# Antibody design against a 4Fe-4S ferredoxin-type domain-containing protein

Target sequence: MKIKEKFAYWKGVPREEIEWHPTIDETKCVGCGMCATSCGREVFGYNFENNKSYVANPYHCMVGCTSCESWCIYHAISFPDKEKVRDFIKRKNILEKAKKELKEKFKQK

Starting antibody Fv, with heavy (H:) and light (L:) chains each numbered sequentially: VH: EVQLVESGGGLVQPGGSLRLSCAASGFISRRVFIHWVRQAPGKGLEWVARILLHYGIERYADSVKGRFTISADTSKNTAYLQMNSLRAEDTAVYYCARNGGESWDSADYLAYWGQGTLVTVSS VL: DIQMTQSPSSLSASVGDRVTITCRASQDNEYTNENDLAWYQQKPGKAPKLLIYWVDNLESGVPSRFSGSGSGTDFTLTISSLQPEDFATYYCQQSSGYRFTFGQGTKVEIK

Predicted starting complex, target first:
């Protein structure tokens, strides 16, 4: 499996080190295609033989994003506990990276 | 209990190839990194490569990129290191190791180590 | 890449001594992982054994006489009262992005 370079890192951390992505319960998925057609990061694929969405690129998912859970009216999509992301942000000193990026982003103004 | 057993070391000529195996047992989570770390005789530890076992996402040290390939067979819980174009400086004990914890947030240290397998590259 | 330098390269000590080993990174970890430093113990002919992770967290089963401290580029491993089984080589390690970098090692010998 390969990760598109523009999605390969999150705040300096290799994306594969952060287990944040959707999981699809195939027993609830009816194959409506909402998630596969709406996610802008190519996280989902679609299997036309069994008419089910599947997670093709889990590590393209933006850390903390849950939009596809809201789109799934059949409740087939789930995510890890968000508190694990907050604990990760604290332990990895992510806020310091964010402070540096903030200064760079608005320096020209 | 997590256990890691390396095999496949031996004597090989420069320019030759060798494949190492790391058989893993006792894993609870399928989201683990298996690493190779080597130690030349009388020298320190050098990180070589890692793989996210069940997704096959590979990373390499610059010194081996293009010559070594890490891979996995998830049905056997085994990682492999294919070493091509071997050089004398690749002579080392090769350890396989695994990240700490049972979750993704412990990817930055190596809690479990095998006993190593010796690779000697000599004419 | 971050280079890790340990000090001293070797030391001689007696049972009961307090031992301090330092580890210095050549620069701050640009990948936000300034405090993801680990310490390992290695005895001759054996695999390394994790002692401390995340600067100061003691691995399960490791005696409380081992402790870690530090931040930024400077880190310390302390053995409060050296025991016979502690004569070994010690390595620090940090990750920078996905790359793991080890210090050159510190050998602790019997005086």
């Amino acid at each position: 499996m390969k990760i598109k370079e523009k999605f390969a890192y999150w705040k300096g951390v290799p994306r594969e080190e952060i287990e944040w992505h959707p999981t699809i319960d195939e027993t609830k998925c009816v194959g409506c295609g909402m998630c596969a057609t709406s996610c802008g990061r190519e996280v989902f694929g679609y299997n036309f033989e069994n008419n089910k969405s599947y997670v093709a690129n889990p590590y393209h998912c933006m850390v903390g994003c849950t939009s596809c859970e809201s789109w799934c009216i059949y409740h087939a999509i789930s995510f890890p506990d968000k508190e694990k992301v907050r604990d990760f942000i604290k332990r990895k000193n992510i806020l310091e990276k964010a402070k540096k990026e903030l200064k760079e982003k608005f320096k020209q103004k | 209990e997590v256990q890691l057993v390396e095999s496949g070391g031996g004597l090989v000529q420069p320019g030759g190839s060798l494949r190492l195996s790391c058989a893993a047992s006792g894993f609870i989570s399928r989201r683990v990194f298996i690493h190779w770390v080597r130690q030349a005789p009388g020298k320190g530890l050098e990180w070589v490569a890692r793989i996210l076992l069940h997704y096959g996402i590979e990373r390499y040290a610059d010194s081996v990129k293009g010559r070594f390939t890490i891979s996995a067979d998830t049905s056997k819980n085994t990682a492999y290191l294919q070493m091509n174009s071997l050089r004398a400086e690749d002579t080392a004990v090769y350890y396989c190791a695994r990240n700490g914890g049972e979750s993704w947030d412990s990817a930055d240290y190596l809690a479990y180590w095998g006993q190593g397998t010796l690779v000697t590259v000599s004419s | 890449d971050i280079q890790m330098t340990q000090s001293p390269s070797s030391l001689s000590a007696s049972v009961g001594d307090r031992v301090t080993i330092t580890c210095r990174a050549s620069q701050d970890n640009e990948y936000t992982n300034e405090n993801d430093l680990a310490w390992y113990q290695q005895k001759p002919g054996k695999a390394p054994k994790l002692l401390i992770y995340w600067v100061d967290n003691l691995e399960s089963g490791v005696p409380s006489r081992f402790s870690g401290s530090g931040s930024g580029t400077d880190f310390t491993l302390t053995i409060s009262s050296l025991q016979p089984e502690d004569f070994a080589t010690y390595y620090c390690q940090q990750s920078s992005g996905y790359r793991f970098t080890f210090g050159q090692g510190t050998k602790v010998e019997i005086k």

Every structure and binding effect described here is a computer prediction, at best a reasonable guess, and none has been measured.

## CDR-H2 beside target Tyr59

The first candidate, H:p.Tyr55Arg, is far less likely to bind than the starting sequence, by the model. H:Tyr55 rests against target Met1, Pro58 and Tyr59. With arginine there, the complex has no reliable predicted arrangement, so new contacts cannot be read. A long, positively charged side chain may suit this spot poorly, and the change is dropped.

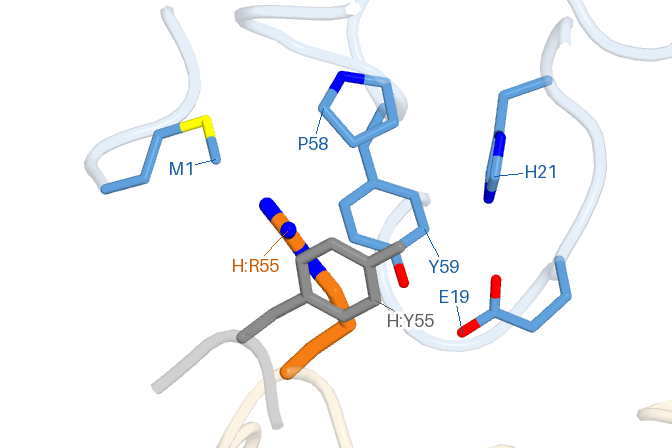
H:p.Tyr55Arg near target Met1, Pro58 and Tyr59, with the old side chain gray, the new one orange and target residues blue. These views use one predicted model apiece and draw its polar contacts as dashes; some don't hold up in repeat predictions, and the text doesn't count them.

## CDR-H3, CDR-L1 and the surfaces around them

H:p.Asp105Leu is expected to enhance affinity. In CDR-H3, the aspartate lies against target Phe88 and forms a hydrogen bond, involving the backbone, with target Arg91. Leucine keeps the Phe88 contact but loses that bond, and the salt bridge from H:Asp108 to Arg91 also disappears. The likely compensation is that a hydrocarbon side chain makes a better neighbor for an aromatic ring than a carboxylate, which is costly to shield from water. This candidate becomes the parent sequence.

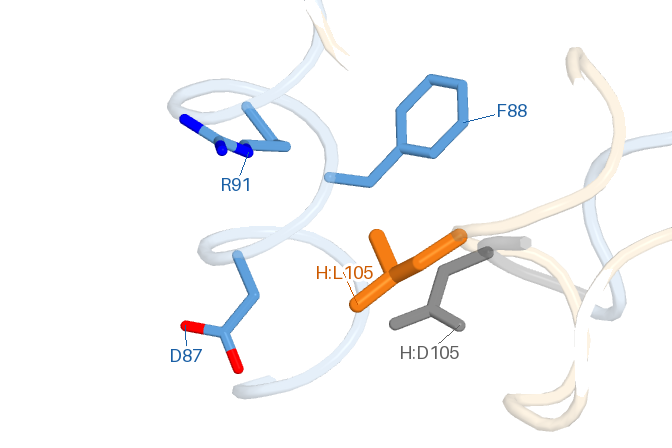
H:p.Asp105Leu beside target Asp87, Phe88 and Arg91.

The next candidate combines H:p.Leu52Lys, H:p.Asp108Ser and L:p.Asn33Tyr, and it outperforms the parent sequence in silico. In CDR-H2, H:Leu52 only leans on target Tyr59. Lysine keeps that contact, reaches target Glu16, hydrogen-bonds to Tyr59 and the Glu16 backbone, and forms a salt bridge with target Glu19. Meanwhile, H:Arg31 loses its own bridge to Glu19.

In CDR-L1, L:Asn33 only grazes target Lys92 and Ile94. The larger tyrosine settles against target Val13, Lys92, Ile94 and Lys97, and hydrogen-bonds to the backbone of target Lys11. H:Ser108, by contrast, gives up the aspartate's salt bridge to Lys92 and finds no stable partner. The lysine and tyrosine both look useful, but their contributions cannot be separated. All three changes are carried forward.

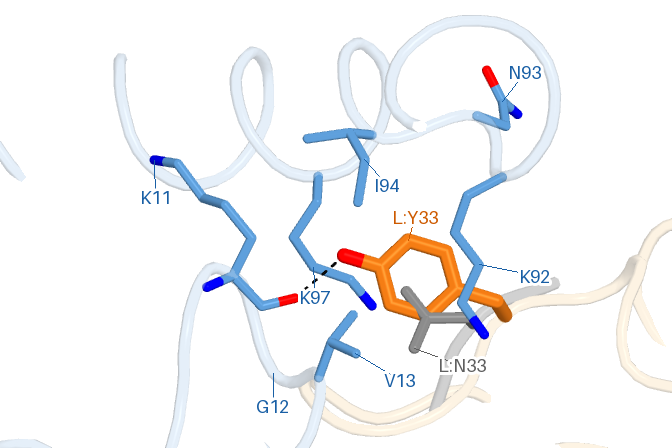
L:p.Asn33Tyr among target Lys11, Val13, Lys92, Ile94 and Lys97.

With L:p.Glu30Lys, predicted affinity is essentially unchanged. L:Glu30 has a backbone-mediated hydrogen bond with target Lys97, whereas lysine merely brushes target Lys11, Gly12 and Lys97. The salt bridge from L:Asp28 to target Lys100 is lost too. That even a charge reversal matters so little suggests a tolerant position. The parent sequence stays.

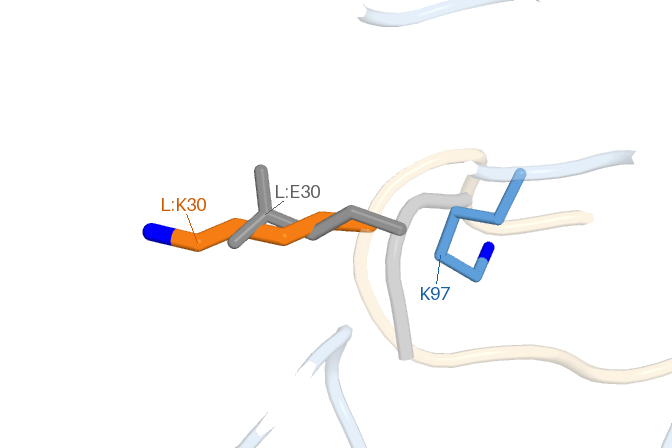
L:p.Glu30Lys beside target Lys97.

## The heavy chain around target Glu16 and Glu19

Together, H:p.Lys52His, H:p.Tyr55Leu and H:p.Arg59His are expected to reduce affinity. H:His52 still touches target Glu16 but lacks the lysine's hydrogen bonds and its bridge to Glu19. H:His59 offers Glu16 a hydrogen bond where arginine offers a salt bridge. H:Leu55 retains the tyrosine's backbone bond with target Met1 and its contacts with Met1 and Tyr59, but not with Pro58. Elsewhere, H:Ile57 loses Met1 and Tyr59, and L:Glu30 loses its bond with target Lys97.

Histidine is shorter than lysine or arginine and mostly uncharged at neutral pH, so weaker pairing with the glutamates is a plausible cause. No single change can be blamed, and none is kept.

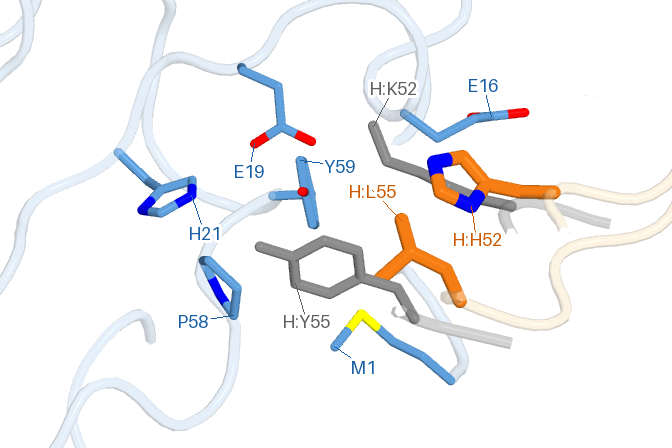
H:p.Tyr55Leu and H:p.Lys52His near target Met1, Glu16, Glu19, Pro58 and Tyr59.

In silico, H:p.Arg30His performs on a par with the parent sequence. This CDR-H1 arginine scarcely reaches target Glu19, while histidine sits against it. The arginine has no salt bridge to lose, which may explain the indifference. The change is not adopted.

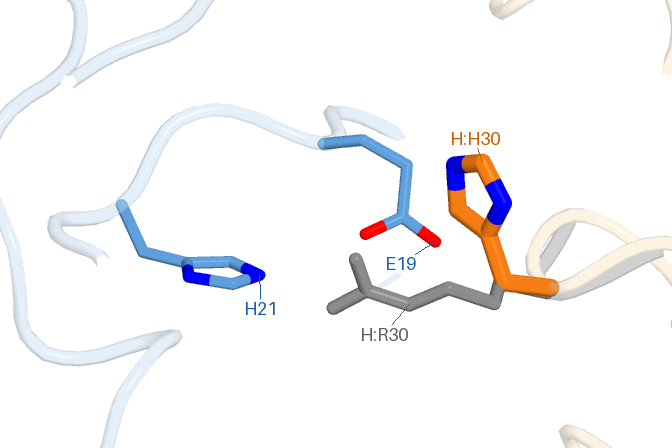
H:p.Arg30His near target Glu19 and His21.

## Contacts shared between the chains

A candidate carrying H:p.Arg31Gly, H:p.Ile57Leu and L:p.Asp36Ala underperforms by a wide margin in silico. Glycine removes most of the contact between H:Arg31 and target Glu19, and alanine abolishes the salt bridge from L:Asp36 to target Lys92. H:Leu57 meets the same target residues as isoleucine: Met1, Ile3, Glu16 and Tyr59.

Other contacts fade as well: H:Lys52 against Glu16, L:Asp28 with target Lys100, and L:Tyr33 with the target Lys11 backbone. Removing charged side chains from beside oppositely charged partners seems a likelier cause than the conservative leucine swap, though the changes are not tested separately. The parent sequence is retained.

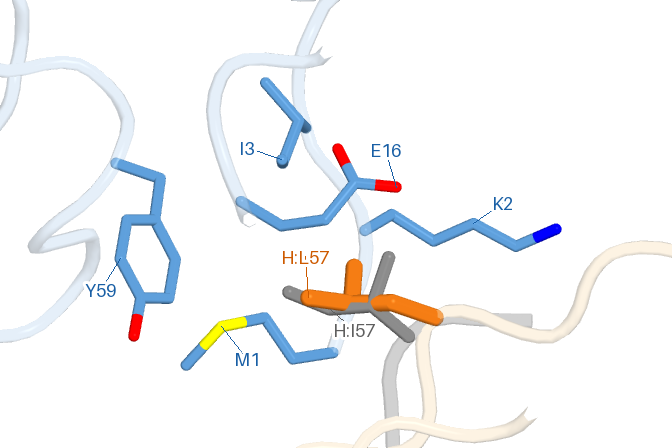
H:p.Ile57Leu among target Met1, Ile3, Glu16 and Tyr59.

The combination of H:p.Arg50His, H:p.Tyr55Ile and L:p.Glu30Leu is expected to reduce affinity sharply. In CDR-H2, H:Arg50 forms salt bridges with target Glu16 and Glu17, while histidine hardly reaches Glu16. H:Ile55 preserves the tyrosine's side-chain contacts but not its backbone bond with target Met1. L:Leu30 keeps the bond with target Lys97 and adds contact with Lys97 and Lys100, while L:Tyr31 loses target Tyr9. The missing salt bridges are the leading suspect, although this candidate cannot prove it. All three changes are discarded.

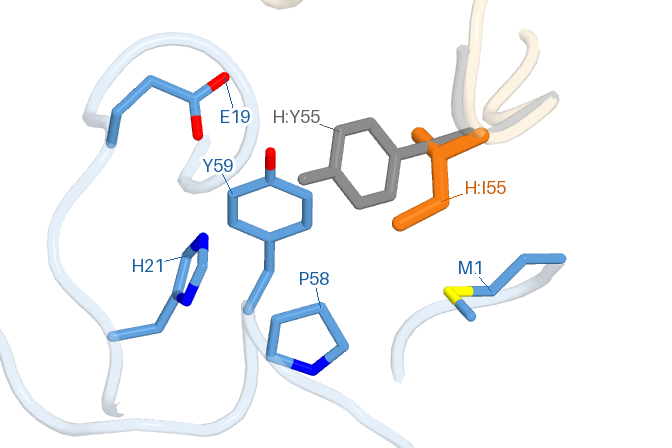
H:p.Tyr55Ile near target Met1, Pro58 and Tyr59.

## CDR-H2 between target Met1 and Glu19

H:p.Tyr55Asp makes the antibody more likely to bind, by the model. Aspartate gives up the tyrosine's contacts with target Met1 and Pro58, but stays against target Tyr59 and now hydrogen-bonds to it. H:Arg31 regains its salt bridge to target Glu19.

These gains come with apparent drawbacks, since H:Asp55 lies near the like-charged Glu19, and L:Glu34 now approaches target Glu96. Perhaps the nearby H:Lys52 and H:Arg31 offset the aspartate's charge. Evidently the aromatic ring is dispensable, and a short hydrogen-bond acceptor seems to fit where a long cation does not. The change joins the parent sequence.

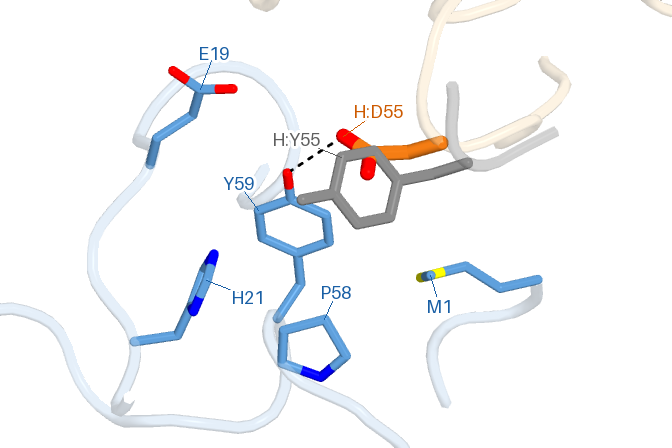
H:p.Tyr55Asp near target Met1, Glu19 and Tyr59.

## CDR-H1 against target Glu16 and Glu17

By the model, H:p.Phe33Leu leaves the antibody much less likely to bind. The phenylalanine lies against target Glu16 and Glu17, and the leucine variant yields no trustworthy binding geometry. A flat ring may cover the glutamates' hydrocarbon portions in a way that a smaller, branched side chain cannot. Phenylalanine stays.

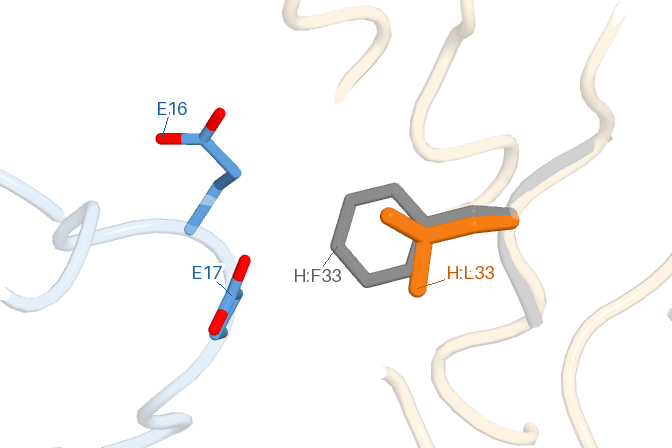
H:p.Phe33Leu, overlaid on the parent sequence's pose, beside target Glu16 and Glu17.

Next come H:p.Phe33Tyr, L:p.Gly97Asn and L:p.Tyr98Leu, which together underperform heavily in silico. H:Tyr33 keeps target Glu16 and hydrogen-bonds to its backbone, but loses Glu17. In CDR-L3, L:Gly97 skims target Tyr9, Gly12, Pro14 and Glu17, whereas asparagine skims only Gly12. L:Leu98 loses the tyrosine's contact with Tyr9.

The surroundings shift too. H:Arg59 gains hydrogen bonds to Tyr9 and the target Ala8 backbone, L:Tyr31 trades Tyr9 for target Lys97, and L:Asn29 and L:Glu30 lose their bonds with Lys97. H:Phe33 may need an exact fit, but the light-chain changes could equally be responsible. None is retained.

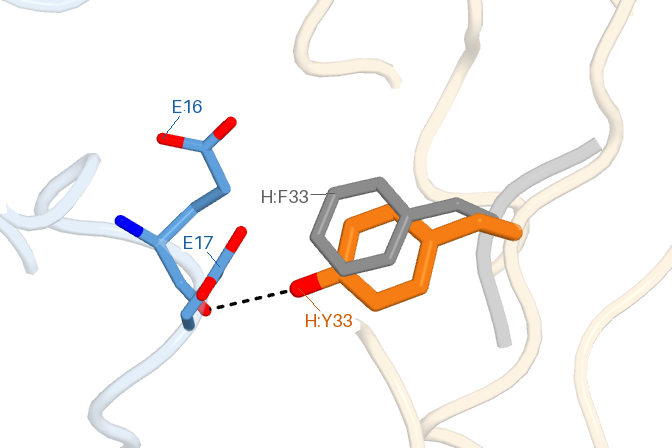
H:p.Phe33Tyr beside target Glu16 and Glu17.

## CDR-H3 on target Phe88

A large drop in affinity is expected from H:p.Trp104Pro, H:p.Leu105Gly and H:p.Ala107Pro. The tryptophan spans target Ile18, Glu19, Lys84, Val85 and Phe88, of which proline retains only Lys84 and Phe88. H:Leu105, which in this parent sequence lies against target Phe88, Arg91 and Lys92, gives way to a glycine that hardly meets Phe88. H:Pro107 keeps the alanine's contact with target Glu17.

H:Arg30 replaces H:Arg31 in bridging to Glu19, and new contacts appear with target Met1 and Arg91, but H:Lys52 and L:Asp28 each lose a polar interaction. The drop probably reflects lost hydrophobic burial, and the prolines and glycine may also reshape the loop. The parent sequence stands.

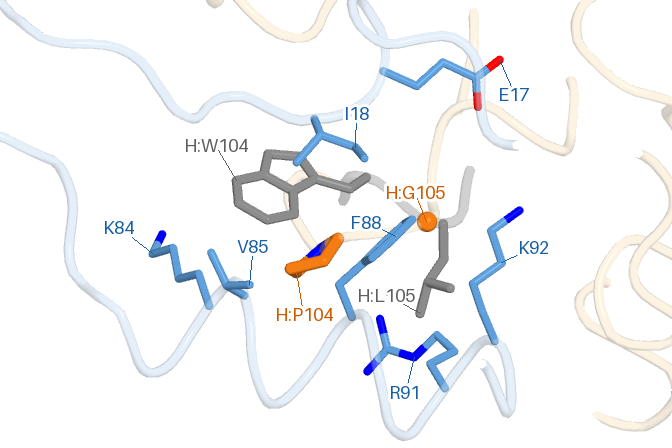
H:p.Trp104Pro and H:p.Leu105Gly near target Ile18, Lys84, Val85, Phe88, Arg91 and Lys92.

## CDR-L1 near target Glu96

L:p.Glu34Ser is less likely to bind than the parent sequence, by the model. Serine removes a like-charge pairing with target Glu96 and makes no lasting contact itself, so the local chemistry does not explain the result. The effect may be indirect: L:Asn29 and L:Thr32 lose their bonds with target Lys97, and H:Lys52 loses its bond to the Glu16 backbone. New contacts with target Met1, Trp20 and Arg91 apparently do not compensate, and the glutamate is kept.

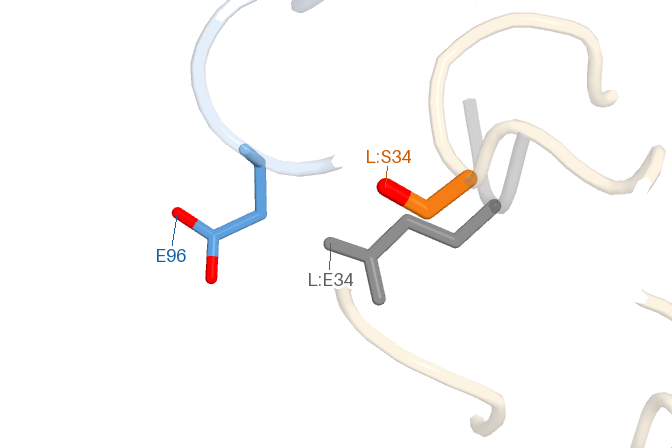
L:p.Glu34Ser beside target Glu96.

## CDR-H2 at target Glu16 and Glu17

H:p.Arg50Asn is expected to reduce affinity greatly. Arginine pairs with both target Glu16 and Glu17, and with the short, neutral asparagine no dependable complex is predicted. This isolated change supports the suspicion raised by the histidine variant, that the position needs reach and positive charge. It is not carried forward.

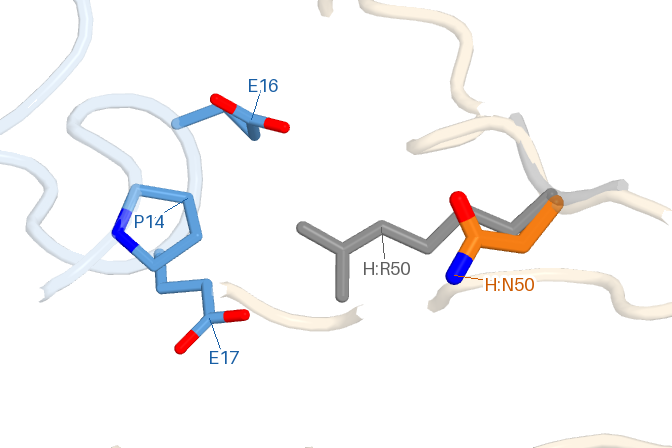
H:p.Arg50Asn, overlaid on the parent sequence's pose, near target Pro14, Glu16 and Glu17.

## What the target wants from a binder

The best design carries H:p.Leu52Lys, H:p.Tyr55Asp, H:p.Asp105Leu, H:p.Asp108Ser and L:p.Asn33Tyr. It far outperforms the starting sequence in silico, and its interface is predicted with confidence.

Best design: VH: EVQLVESGGGLVQPGGSLRLSCAASGFISRRVFIHWVRQAPGKGLEWVARIKLHDGIERYADSVKGRFTISADTSKNTAYLQMNSLRAEDTAVYYCARNGGESWLSASYLAYWGQGTLVTVSS VL: DIQMTQSPSSLSASVGDRVTITCRASQDNEYTYENDLAWYQQKPGKAPKLLIYWVDNLESGVPSRFSGSGSGTDFTLTISSLQPEDFATYYCQQSSGYRFTFGQGTKVEIK

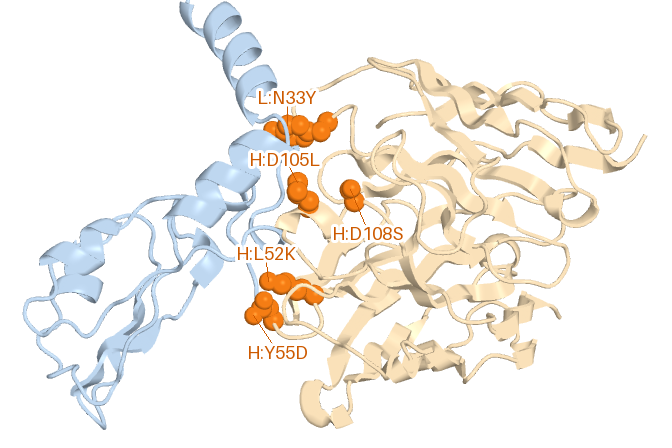
The whole final complex, with the target pale blue, the binder pale orange and side chains that differ from the start as orange spheres.

The predictions favor long, positive side chains facing target Glu16, Glu17 and Glu19. The evidence is clearest for H:Arg50, while support for H:Lys52, H:Arg59 and H:Arg31 comes from combined changes. They also favor the ring of H:Phe33 against Glu16 and Glu17, and a short acceptor, H:Asp55, beside target Tyr59.

Around target Phe88, the preference is for hydrophobic bulk, supplied by H:Trp104 and H:Leu105. In the light chain, the favored design places L:Tyr33 against target Val13 and Ile94, with L:Asp36 paired to target Lys92. H:Arg30 and L:Glu30 each tolerate the single replacement tested alone.

The predictions argue against shortening or neutralizing the basic residues that pair with the glutamates, shrinking H:Phe33, stripping bulk from CDR-H3, or replacing H:Asp55 with arginine. They also caution against removing a residue such as L:Glu34 merely because a like charge lies nearby.